What does a binder meet on this surface? The target is a ubiquitin-like domain-containing protein from the fungus *Armillaria*, and the binder is a nanobody. The surface it covers is built mostly from loops, with parts of helices and a strand alongside. Greasy and aromatic side chains sit there among charged and polar ones.

Target sequence: MGATQSKDYIIATDDTITVLVRRREVTRYQDLIATLLHHFPTINGQFIVVQTNEMDICAGRYADIPSDLWSDISHKIHNIKVISRLPQKMTIYVKTLTGEKVPVMVLHSGTVSDVAEMVYDCKGIPVLGQYFKYEGKWLLSDRKPSSYNIREGAILHHVEWAVGTDGDPIPDDEPKRVPDRGRGGRYR

Starting nanobody sequence: QVQLVETGGGLVQAGGSLRLSCAASGNNFRFDTMGWYRQAPGKQRELVAAISSSGYIYYADSVQGRFTISRDNAKNAVYLQMNSLTPEDTAVYFCNAPAFRGGDGYELNFYWGQGTQVTVSS

The predicted pose of the binder on its target:
Amino acid sequence: MGATQSKDYIIATDDTITVLVRRREVTRYQDLIATLLHHFPTINGQFIVVQTNEMDICAGRYADIPSDLWSDISHKIHNIKVISRLPQKMTIYVKTLTGEKVPVMVLHSGTVSDVAEMVYDCKGIPVLGQYFKYEGKWLLSDRKPSSYNIREGAILHHVEWAVGTDGDPIPDDEPKRVPDRGRGGRYR
Amino acid sequence: QVQLVETGGGLVQAGGSLRLSCAASGNNFRFDTMGWYRQAPGKQRELVAAISSSGYIYYADSVQGRFTISRDNAKNAVYLQMNSLTPEDTAVYFCNAPAFRGGDGYELNFYWGQGTQVTVSS
């Protein structure tokens, strides 16, 4: 490979398409990303990752190129790999007291409160009024489903606190019915 | 056994402010959602505000914009800042918390404080 040609261009690939990119046009990271999204339409720009294995410290492994390093190292980079790194998800089922199973897609890194949010989005049940049980254990809202060994296809049992069911999960000394008033504000 | 202790009630003039506090304690318990209910004379107890350990917040329509709920997870404490009080806010205010007993939630029970009186004079 001629050294003069490699200094003017960068080879970019997503393992199905390989394109030449003019180095002088992509010296800034944002220009690189815009150019790559133009050439690789199947790549999701929200999850785009640019990788190299060419630096000696990579030892042949692909390493992510952070946006703040691109301008510093781009003159050393001859080949880049472009991928989408999508978050891992699993499907679980939330079984209501009526017996309906509601499919819920949650991130493996998510929490039980994310499950409650998905149920709110699907069924309109307020997040703060939702309680889940799995294999005999009530689930804390800030815990990961994986901490309870919840995996793909798991069935969570769901109860609403504010609706007053026949199988009331709330102790008998609960005060009178609380109005069922939607989710309310979500504040962070 | 779990104890919930409310403080901060009292008499205040209309337009005034009060801050309620509730501390939850109990050996081998974890607390998630904590909330404030109120009961005026001759009326049913109603939910005023609630907050989860993950930060979800609810306010009743009648207090939206005037009351602010907050919590300190390390202390298992919940607070209700009540501003622009009116006589219609006069009630006994109760703290409520579901408590998870044991390691990862073998038992779930709901606990109430004894209540603190808030009286708003015109």
């Amino acid at each position: 490979m001629g050294a003069t040609q490699s200094k003017d261009y960068i080879i970019a690939t997503d393992d199905t398409i390989t394109v030449l990119v003019r180095r002088r046009e992509v010296t800034r990271y944002q220009d690189l990303i815009a150019t790559l999204l133009h050439h690789f339409p199947t790549i999701n720009g929200q999850f785009i990752v640019v990788q190299t294995n060419e630096m000696d410290i990579c030892a042949g492994r692909y390493a992510d190129i952070p946006s703040d390093l691109w301008s510093d190292i781009s003159h050393k980079i001859h080949n880049i790999k472009v991928i989408s790194r999508l978050p891992q998800k699993m499907t679980i089922y939330v079984k209501t007291l009526t017996g309906e199973k509601v499919p819920v897609m949650v991130l493996h890194s998510g929490t039980v409160s994310d499950v409650a949010e998905m149920v709110y989005d699907c069924k309109g049940i307020p997040v703060l009024g939702q309680y889940f049980k799995y294999e005999g254990k009530w689930l804390l809202s800030d815990r990961k489903p994986s901490s309870y060994n919840i995996r793909e296809g798991a069935i969570l049992h769901h109860v609403e606190w504010a609706v007053g069911t026949d199988g009331d999960p709330i102790p008998d000394d609960e005060p009178k019915r609380v109005p069922d008033r939607g989710r309310g504000g979500r504040y962070r | 056994q779990v104890q919930l202790v409310e403080t901060g009630g009292g008499l205040v003039q209309a337009g005034g402010s009060l801050r309620l506090s509730c501390a939850a304690s109990g050996n081998n318990f974890r607390f998630d959602t904590m909330g404030w209910y109120r009961q005026a004379p001759g009326k049913q107890r109603e939910l005023v505000a609630a907050i989860s350990s993950s930060g979800y917040i609810y306010y009743a329509d009648s207090v939206q914009g005037r009351f602010t709920i907050s919590r300190d997870n390390a202390k298992n404490a919940v607070y209700l800042q009540m501003n622009s009080l009116t006589p219609e806010d006069t009630a006994v205010y109760f703290c409520n918390a579901p408590a998870f007993r044991g390691g990862d939630g073998y038992e779930l029970n709901f606990y109430w404080g004894q209540g603190t009186q808030v009286t708003v004079s015109s």

How does the starting nanobody sit there? Its CDR1 and CDR2 lie near the target's S113, L128, L140 and S141, while its CDR3 reaches Y131, W138 and W161. The structures and the changes in binding described here are all computed; none has been measured. Each mutant is compared with the template, the best design so far, and replaces it only if it is predicted to be better.

## Mutant 1: G55A and F110E

What happens when CDR2 takes G55A and CDR3 takes F110E? In the template, G55 makes no lasting contact with the target, while F110 lies against the target's Y131, W161 and I170. The pair is predicted to be damaging, so the template stays. The mutant's pose is too uncertain to read new contacts from. A likely reason is that E110 would bring a negative charge to a mostly greasy, aromatic patch, though G55A is not tested separately.

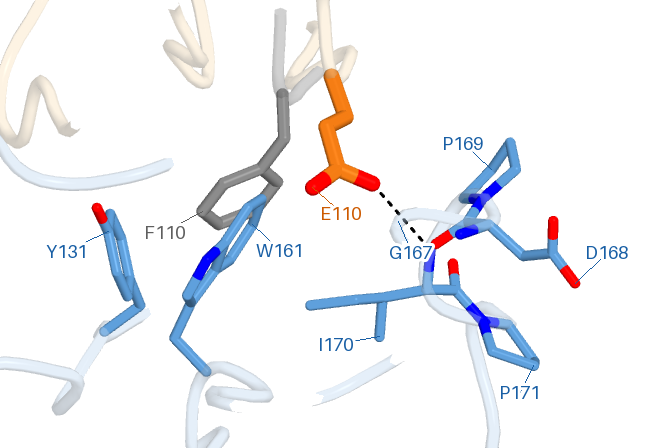
Close-up of F110E, with the old side chain gray, the new one orange, and the target's Y131, W161, G167, D168, P169, I170 and P171 blue. These views use one predicted model apiece and draw its polar contacts as dashes; some don't hold up in repeat predictions, and the text doesn't count them.

## Mutant 2: S52N, F100Y and N109D

Can three polar substitutions, S52N in CDR2 with F100Y and N109D in CDR3, suit this surface? S52 only grazes the target's L128, F100 rests on W138 and L140, and N109 has no stable partner. The modelled interface improves by a large margin, and this mutant becomes the template. N52 now hydrogen-bonds to S113 and S141 and lies against L128. Y100 keeps its aromatic contacts, adds L139, and hydrogen-bonds to that residue's backbone. D109 still lacks a stable partner. The added polar contacts may help, but the pose also shifts, and the three effects cannot be separated.

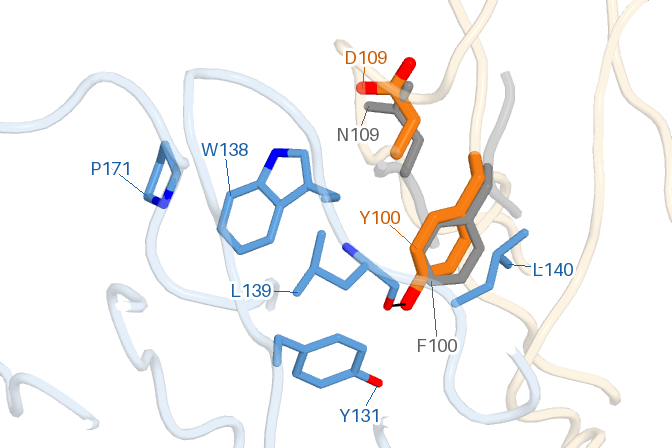
Close-up of F100Y and N109D, with the target's Y131, W138, L139, L140 and P171.

## Mutant 3: Y58E

Would an acid serve better than an aromatic ring at the edge of CDR2? Y58 has only slight contact with the target's L128, and Y58E swaps it for a smaller, charged side chain. The mutant is a better predicted binder and becomes the template. E58 rests more fully on L128, and the framework residues Y37 and R45 now reach V163, while W112 reaches W161. S54, however, loses hydrogen bonds to the backbone of S141 and D142. Greasy L128 gives no obvious reason to favor a charge, so the contacts explain this gain only in part.

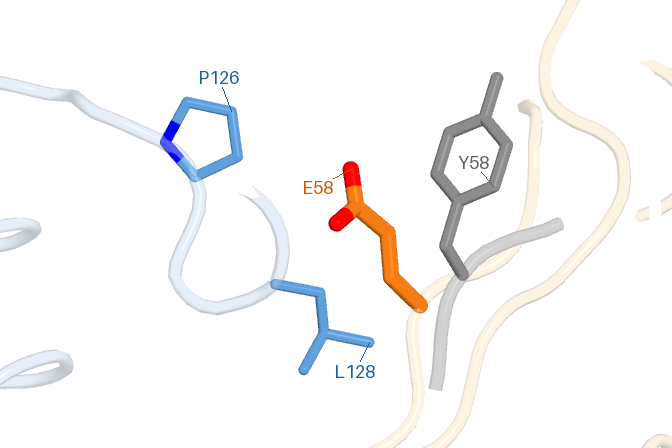
Close-up of Y58E, with the target's P126 and L128.

## Mutant 4: S54R and Y100W

Do larger side chains fit at both ends of the site? S54R is in CDR2, where S54 hydrogen-bonds to the target's S113 and touches D142. Y100W is in CDR3, where Y100 lies on W138 and L140 and bonds to the backbone of L139. Predicted affinity is far lower, and the template is kept. R54 gains a salt bridge with D114, and W100 touches Y131, W138 and L140 while bonding to the backbone of W138. The pose shifts, however, and the binder's D32 no longer rests on L140 and S141. Extra bulk may be disturbing the fit, but which substitution is responsible stays open.

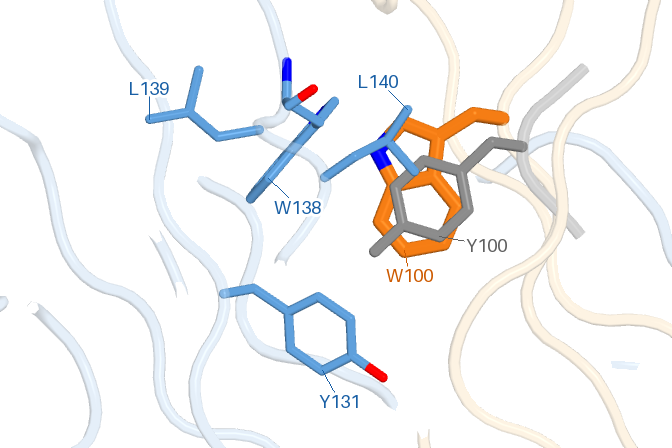
Close-up of Y100W, with the target's Y131, W138, L139 and L140.

## Mutant 5: T33A

How much does the small threonine in CDR1 matter? T33 makes only marginal contact with the target's L128 and Y131, and T33A trims it further. The substitution is predicted to be tolerated, with affinity about the same, so the template does not change. A33 keeps a slight contact with Y131 and loses the one with L128. Little was touching there, so little seems to be lost.

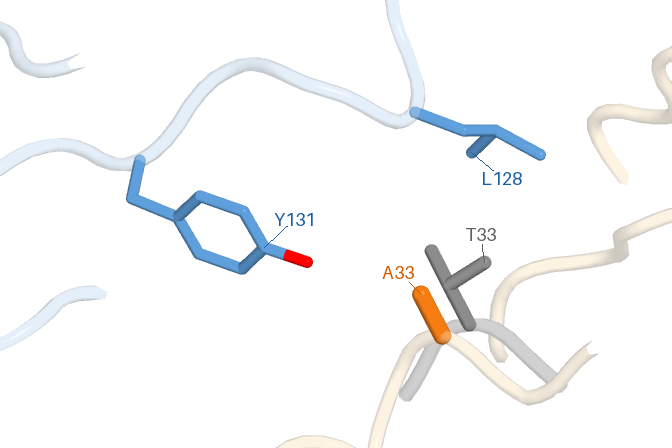
Close-up of T33A, with the target's L128 and Y131.

## Mutant 6: D109Y

Can an aromatic ring replace a charge late in CDR3? In the current template, D109 forms a salt bridge with the target's R186, and D109Y removes it. Predicted binding hardly moves, and the template stays in place. Y109 turns to G167, D168 and P169 as the pose shifts, and F110 gains I170, while Y37 loses W161 and R45 loses V163. The new contacts may roughly offset the lost charge pairing.

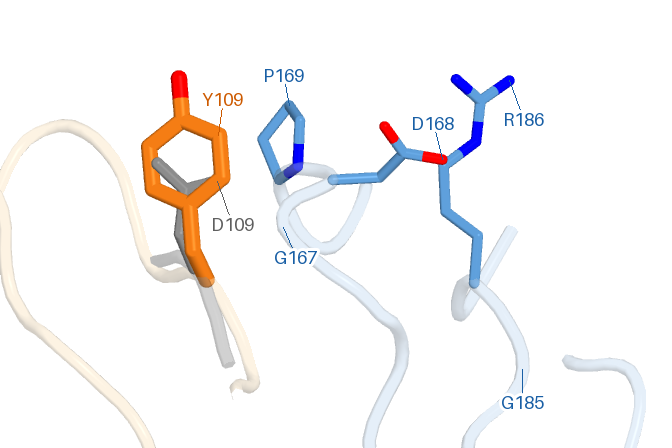
Close-up of D109Y, with the target's G167, D168, P169, G185 and R186.

## Mutant 7: S54R and Y100R

What if position 100 carries a positive charge, again alongside S54R? The template residues are the same as before: S54 meets the target's S113 and D142, and Y100 lies on W138 and L140 with a hydrogen bond to the backbone of L139. This mutant is a much poorer predicted binder, and the template holds. Its modelled pose is not reliable enough to describe contacts. R100 would give up the aromatic ring that faces W138, a plausible cost, but S54R is present here too and may share the blame.

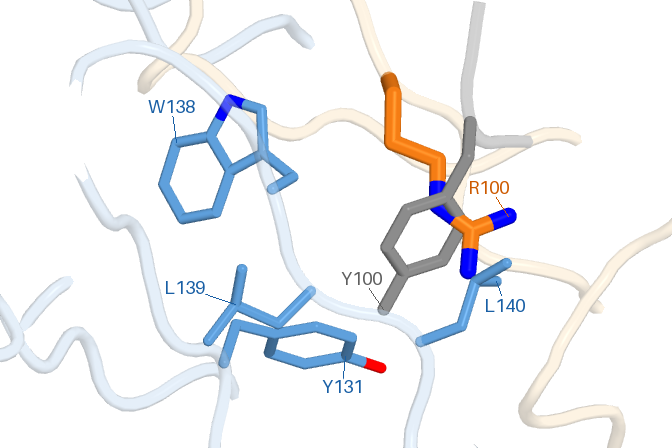
Close-up of Y100R, with the mutant laid onto the earlier design's pose and the target's Y131, W138, L139 and L140 shown.

## Mutant 8: E58F

Does position 58 accept an aromatic ring now that the surroundings have changed? E58 rests on the target's L128, and E58F offers a larger, greasy side chain. The modelled interface deteriorates, so E58 remains. F58 leaves L128 for G184, the pose shifts, and contacts from R45 and W112 to V163 disappear, although Y56 gains a hydrogen bond to E117. The ring may simply be too large to stay beside L128.

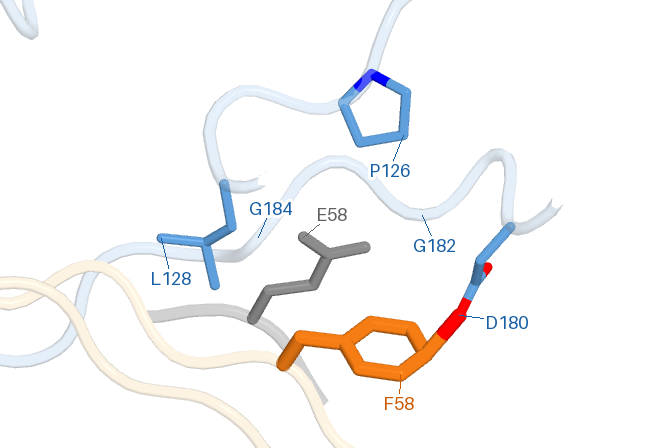
Close-up of E58F, with the target's P126, L128, D180, G182 and G184.

## Mutant 9: I51L, Y56G and G105D

What do I51L and Y56G in CDR2 do together with G105D in CDR3? I51 makes slight contact with the target's L128. Y56 lies against E117, V127 and L128, and G105 shares a backbone-to-backbone hydrogen bond with W138. Together the substitutions are predicted to be highly damaging, and the template is retained. L51 behaves like I51, G56 keeps only a faint contact with L128, and D105 has no stable partner. Losing the tyrosine's broad contact and the backbone bond is a likely cause, in unknown proportions.

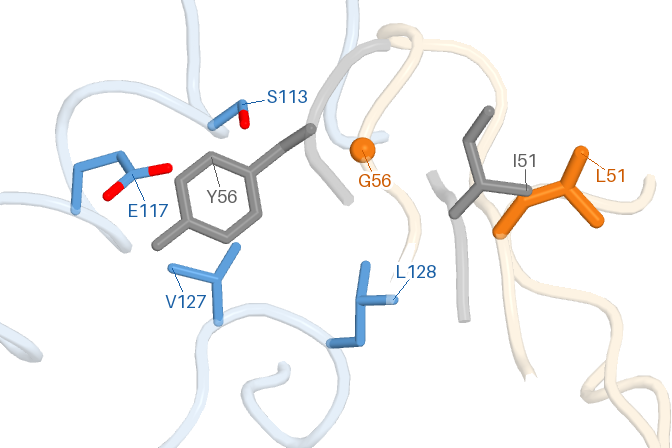
Close-up of Y56G and I51L, with the target's S113, E117, V127 and L128.

## Mutant 10: F110Y

Can F110 take on a single hydroxyl group? F110 now touches the target's Y131, W161, P169 and G184, and its backbone bonds to that of G185. F110Y keeps the ring and adds polarity. Even so, it is a far poorer predicted binder, and F110 stays. Y110 keeps W161 and meets I170, but its other contacts go, and P98 loses Y131 as the pose shifts. The greasy surroundings probably leave the added polar group poorly accommodated, in line with the result for the mutant carrying E110.

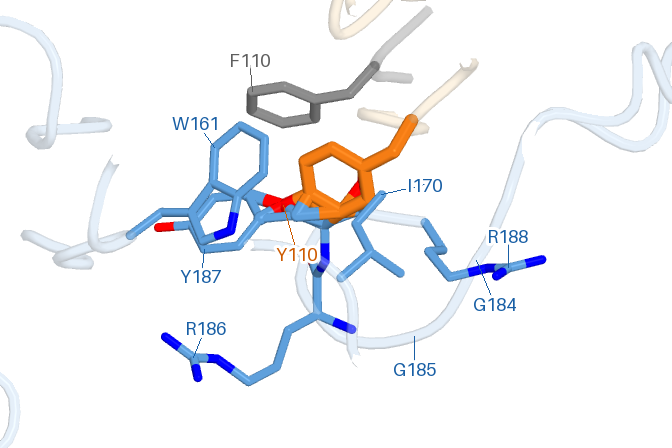
Close-up of F110Y, with the target's W161, I170, G184, G185, R186, Y187 and R188.

## Mutant 11: T33P and S53R

What do a rigid proline in CDR1 and a positive charge in CDR2 bring? T33 only brushes the target's L128 and Y131, while S53 hydrogen-bonds to S141 and touches D142. With T33P and S53R together, predicted affinity is higher, and the mutant becomes the template. P33 rests on both L128 and Y131. R53 forms a salt bridge with D142, and its backbone bonds to S141. Opposite charges at D142 offer a sensible reason, but P33 may contribute as well.

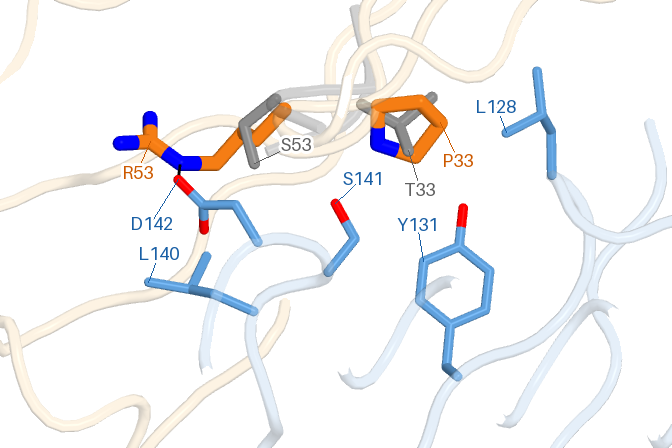
Close-up of S53R and T33P, with the target's L128, Y131, L140, S141 and D142.

## Mutant 12: P98L

Is any greasy side chain good enough at position 98? P98, in CDR3, lies against the target's Y131, and P98L replaces it with a more flexible residue. The substitution is predicted to be damaging, and P98 is kept. L98 still touches Y131, but the pose shifts: P33 loses L128, D104 loses K137 and L108 loses Y131. Proline's rigidity may help to hold the loop in shape.

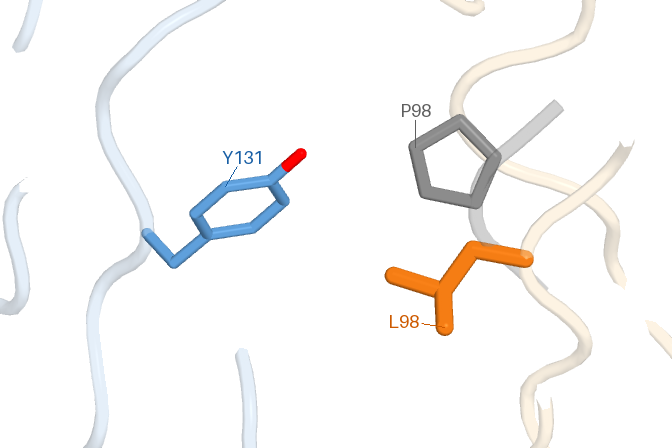
Close-up of P98L, with the target's Y131.

## Mutant 13: G103A

Does one extra methyl group matter at G103 in CDR3? The glycine comes only marginally close to the target's R143. G103A is a predicted binder of about the same quality, so the template carries on unchanged. A103 has the same slight contact, which fits a position that contributes little.

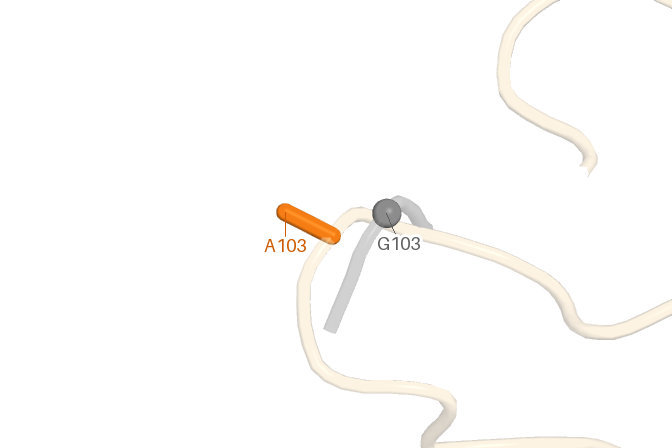
Close-up of G103A, with the old binder laid onto the new pose; no target residue is close enough to be drawn.

## Mutant 14: Y100F

Is the hydroxyl group of Y100 needed? In the present template, Y100 lies on the target's W138, L139 and L140, and Y100F keeps the ring but drops the polar group. The change is predicted to be tolerated, with no clear gain or loss, and Y100 remains. F100 touches the same three residues. The ring's contacts seem to matter more here than the hydroxyl.

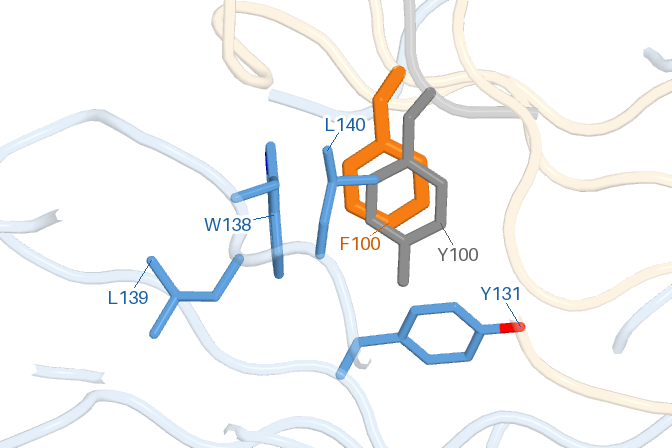
Close-up of Y100F, with the target's Y131, W138, L139 and L140.

## Mutant 15: R53K and G105R

Can lysine stand in for arginine at position 53 while G105 becomes arginine? R53 pairs with the target's D142 and bonds through its backbone to S141; G105 shares its backbone bond with W138. With R53K and G105R, the modelled interface deteriorates severely, and the template stands. K53 still touches D142 but loses the salt bridge and the backbone bond. R105 keeps the bond to W138, yet the pose shifts, and D32 and P33 lose contacts with L140 and L128. The weaker hold on D142 may contribute, as may the bulk at 105.

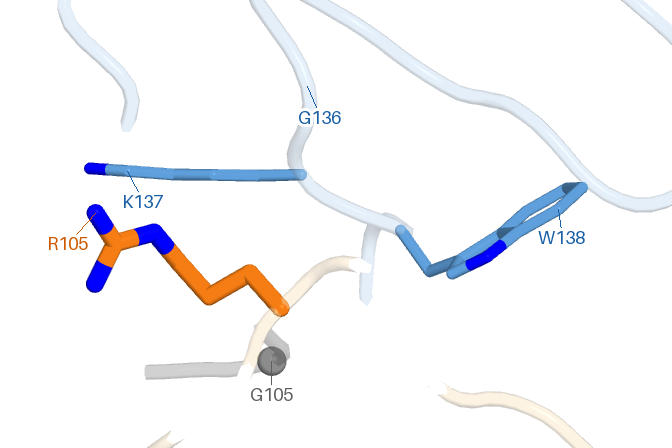
Close-up of G105R, with the target's G136, K137 and W138.

## Mutant 16: D104S

Does D104 need its charge? This CDR3 residue rests on the target's K137, and D104S replaces it with a small, neutral side chain. Predicted affinity is about the same, and the template is unchanged. S104 still touches K137, so contact without the charge appears to be enough.

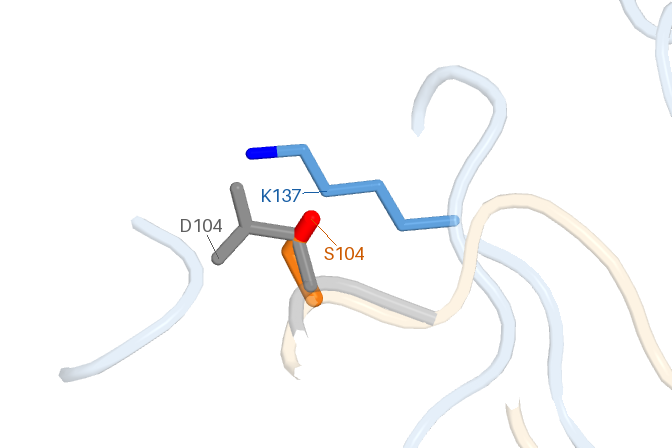
Close-up of D104S, with the target's K137.

## The final design

Which design comes out best? It is the mutant that brought in T33P and S53R, built on S52N, F100Y, N109D and Y58E. It is a far better predicted binder than the starting nanobody.

Final nanobody sequence: QVQLVETGGGLVQAGGSLRLSCAASGNNFRFDPMGWYRQAPGKQRELVAAINRSGYIEYADSVQGRFTISRDNAKNAVYLQMNSLTPEDTAVYFCNAPAYRGGDGYELDFYWGQGTQVTVSS

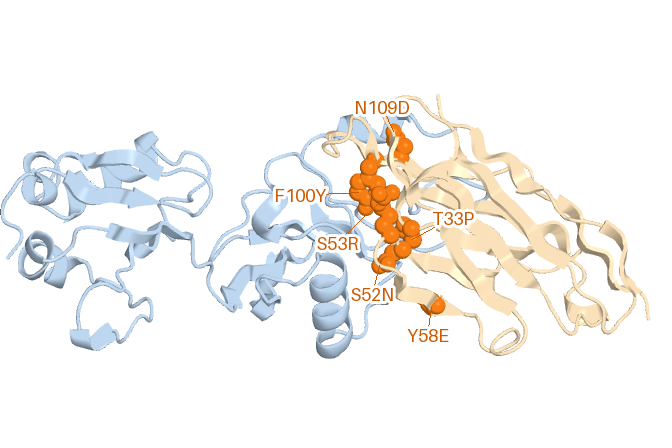
The whole final complex, with the target pale blue, the binder pale orange, and the side chains that differ from the start shown as orange spheres.

What does this target want from a binder? The predictions favor a greasy, aromatic CDR3 against the target's Y131, W138 and W161. F110 is the clearest case: tyrosine alone is strongly unfavorable there, and glutamate also fares badly, though alongside G55A. Position 100 wants a flat ring, and phenylalanine and tyrosine serve about equally. Tryptophan and arginine were tried there only with S54R, so neither position can be blamed alone. Proline is preferred to leucine at 98.

Around S141 and D142, the predictions favor polar and positively charged partners. R53 suits D142, although it arrived with P33, and lysine was tried only alongside G105R. N52 makes useful-looking contacts with S113 and S141 but was never isolated. At 58, glutamate beats both tyrosine and phenylalanine, for reasons the contacts only partly show.

What is best avoided? Polar or charged groups at 110 are, and probably the loss of Y56 too. G105 is best left alone, since both mutants that change it fare much worse, though always with other substitutions present. Positions 103, 104 and 109 look more forgiving in the changes tried, which makes them reasonable places to vary for other purposes.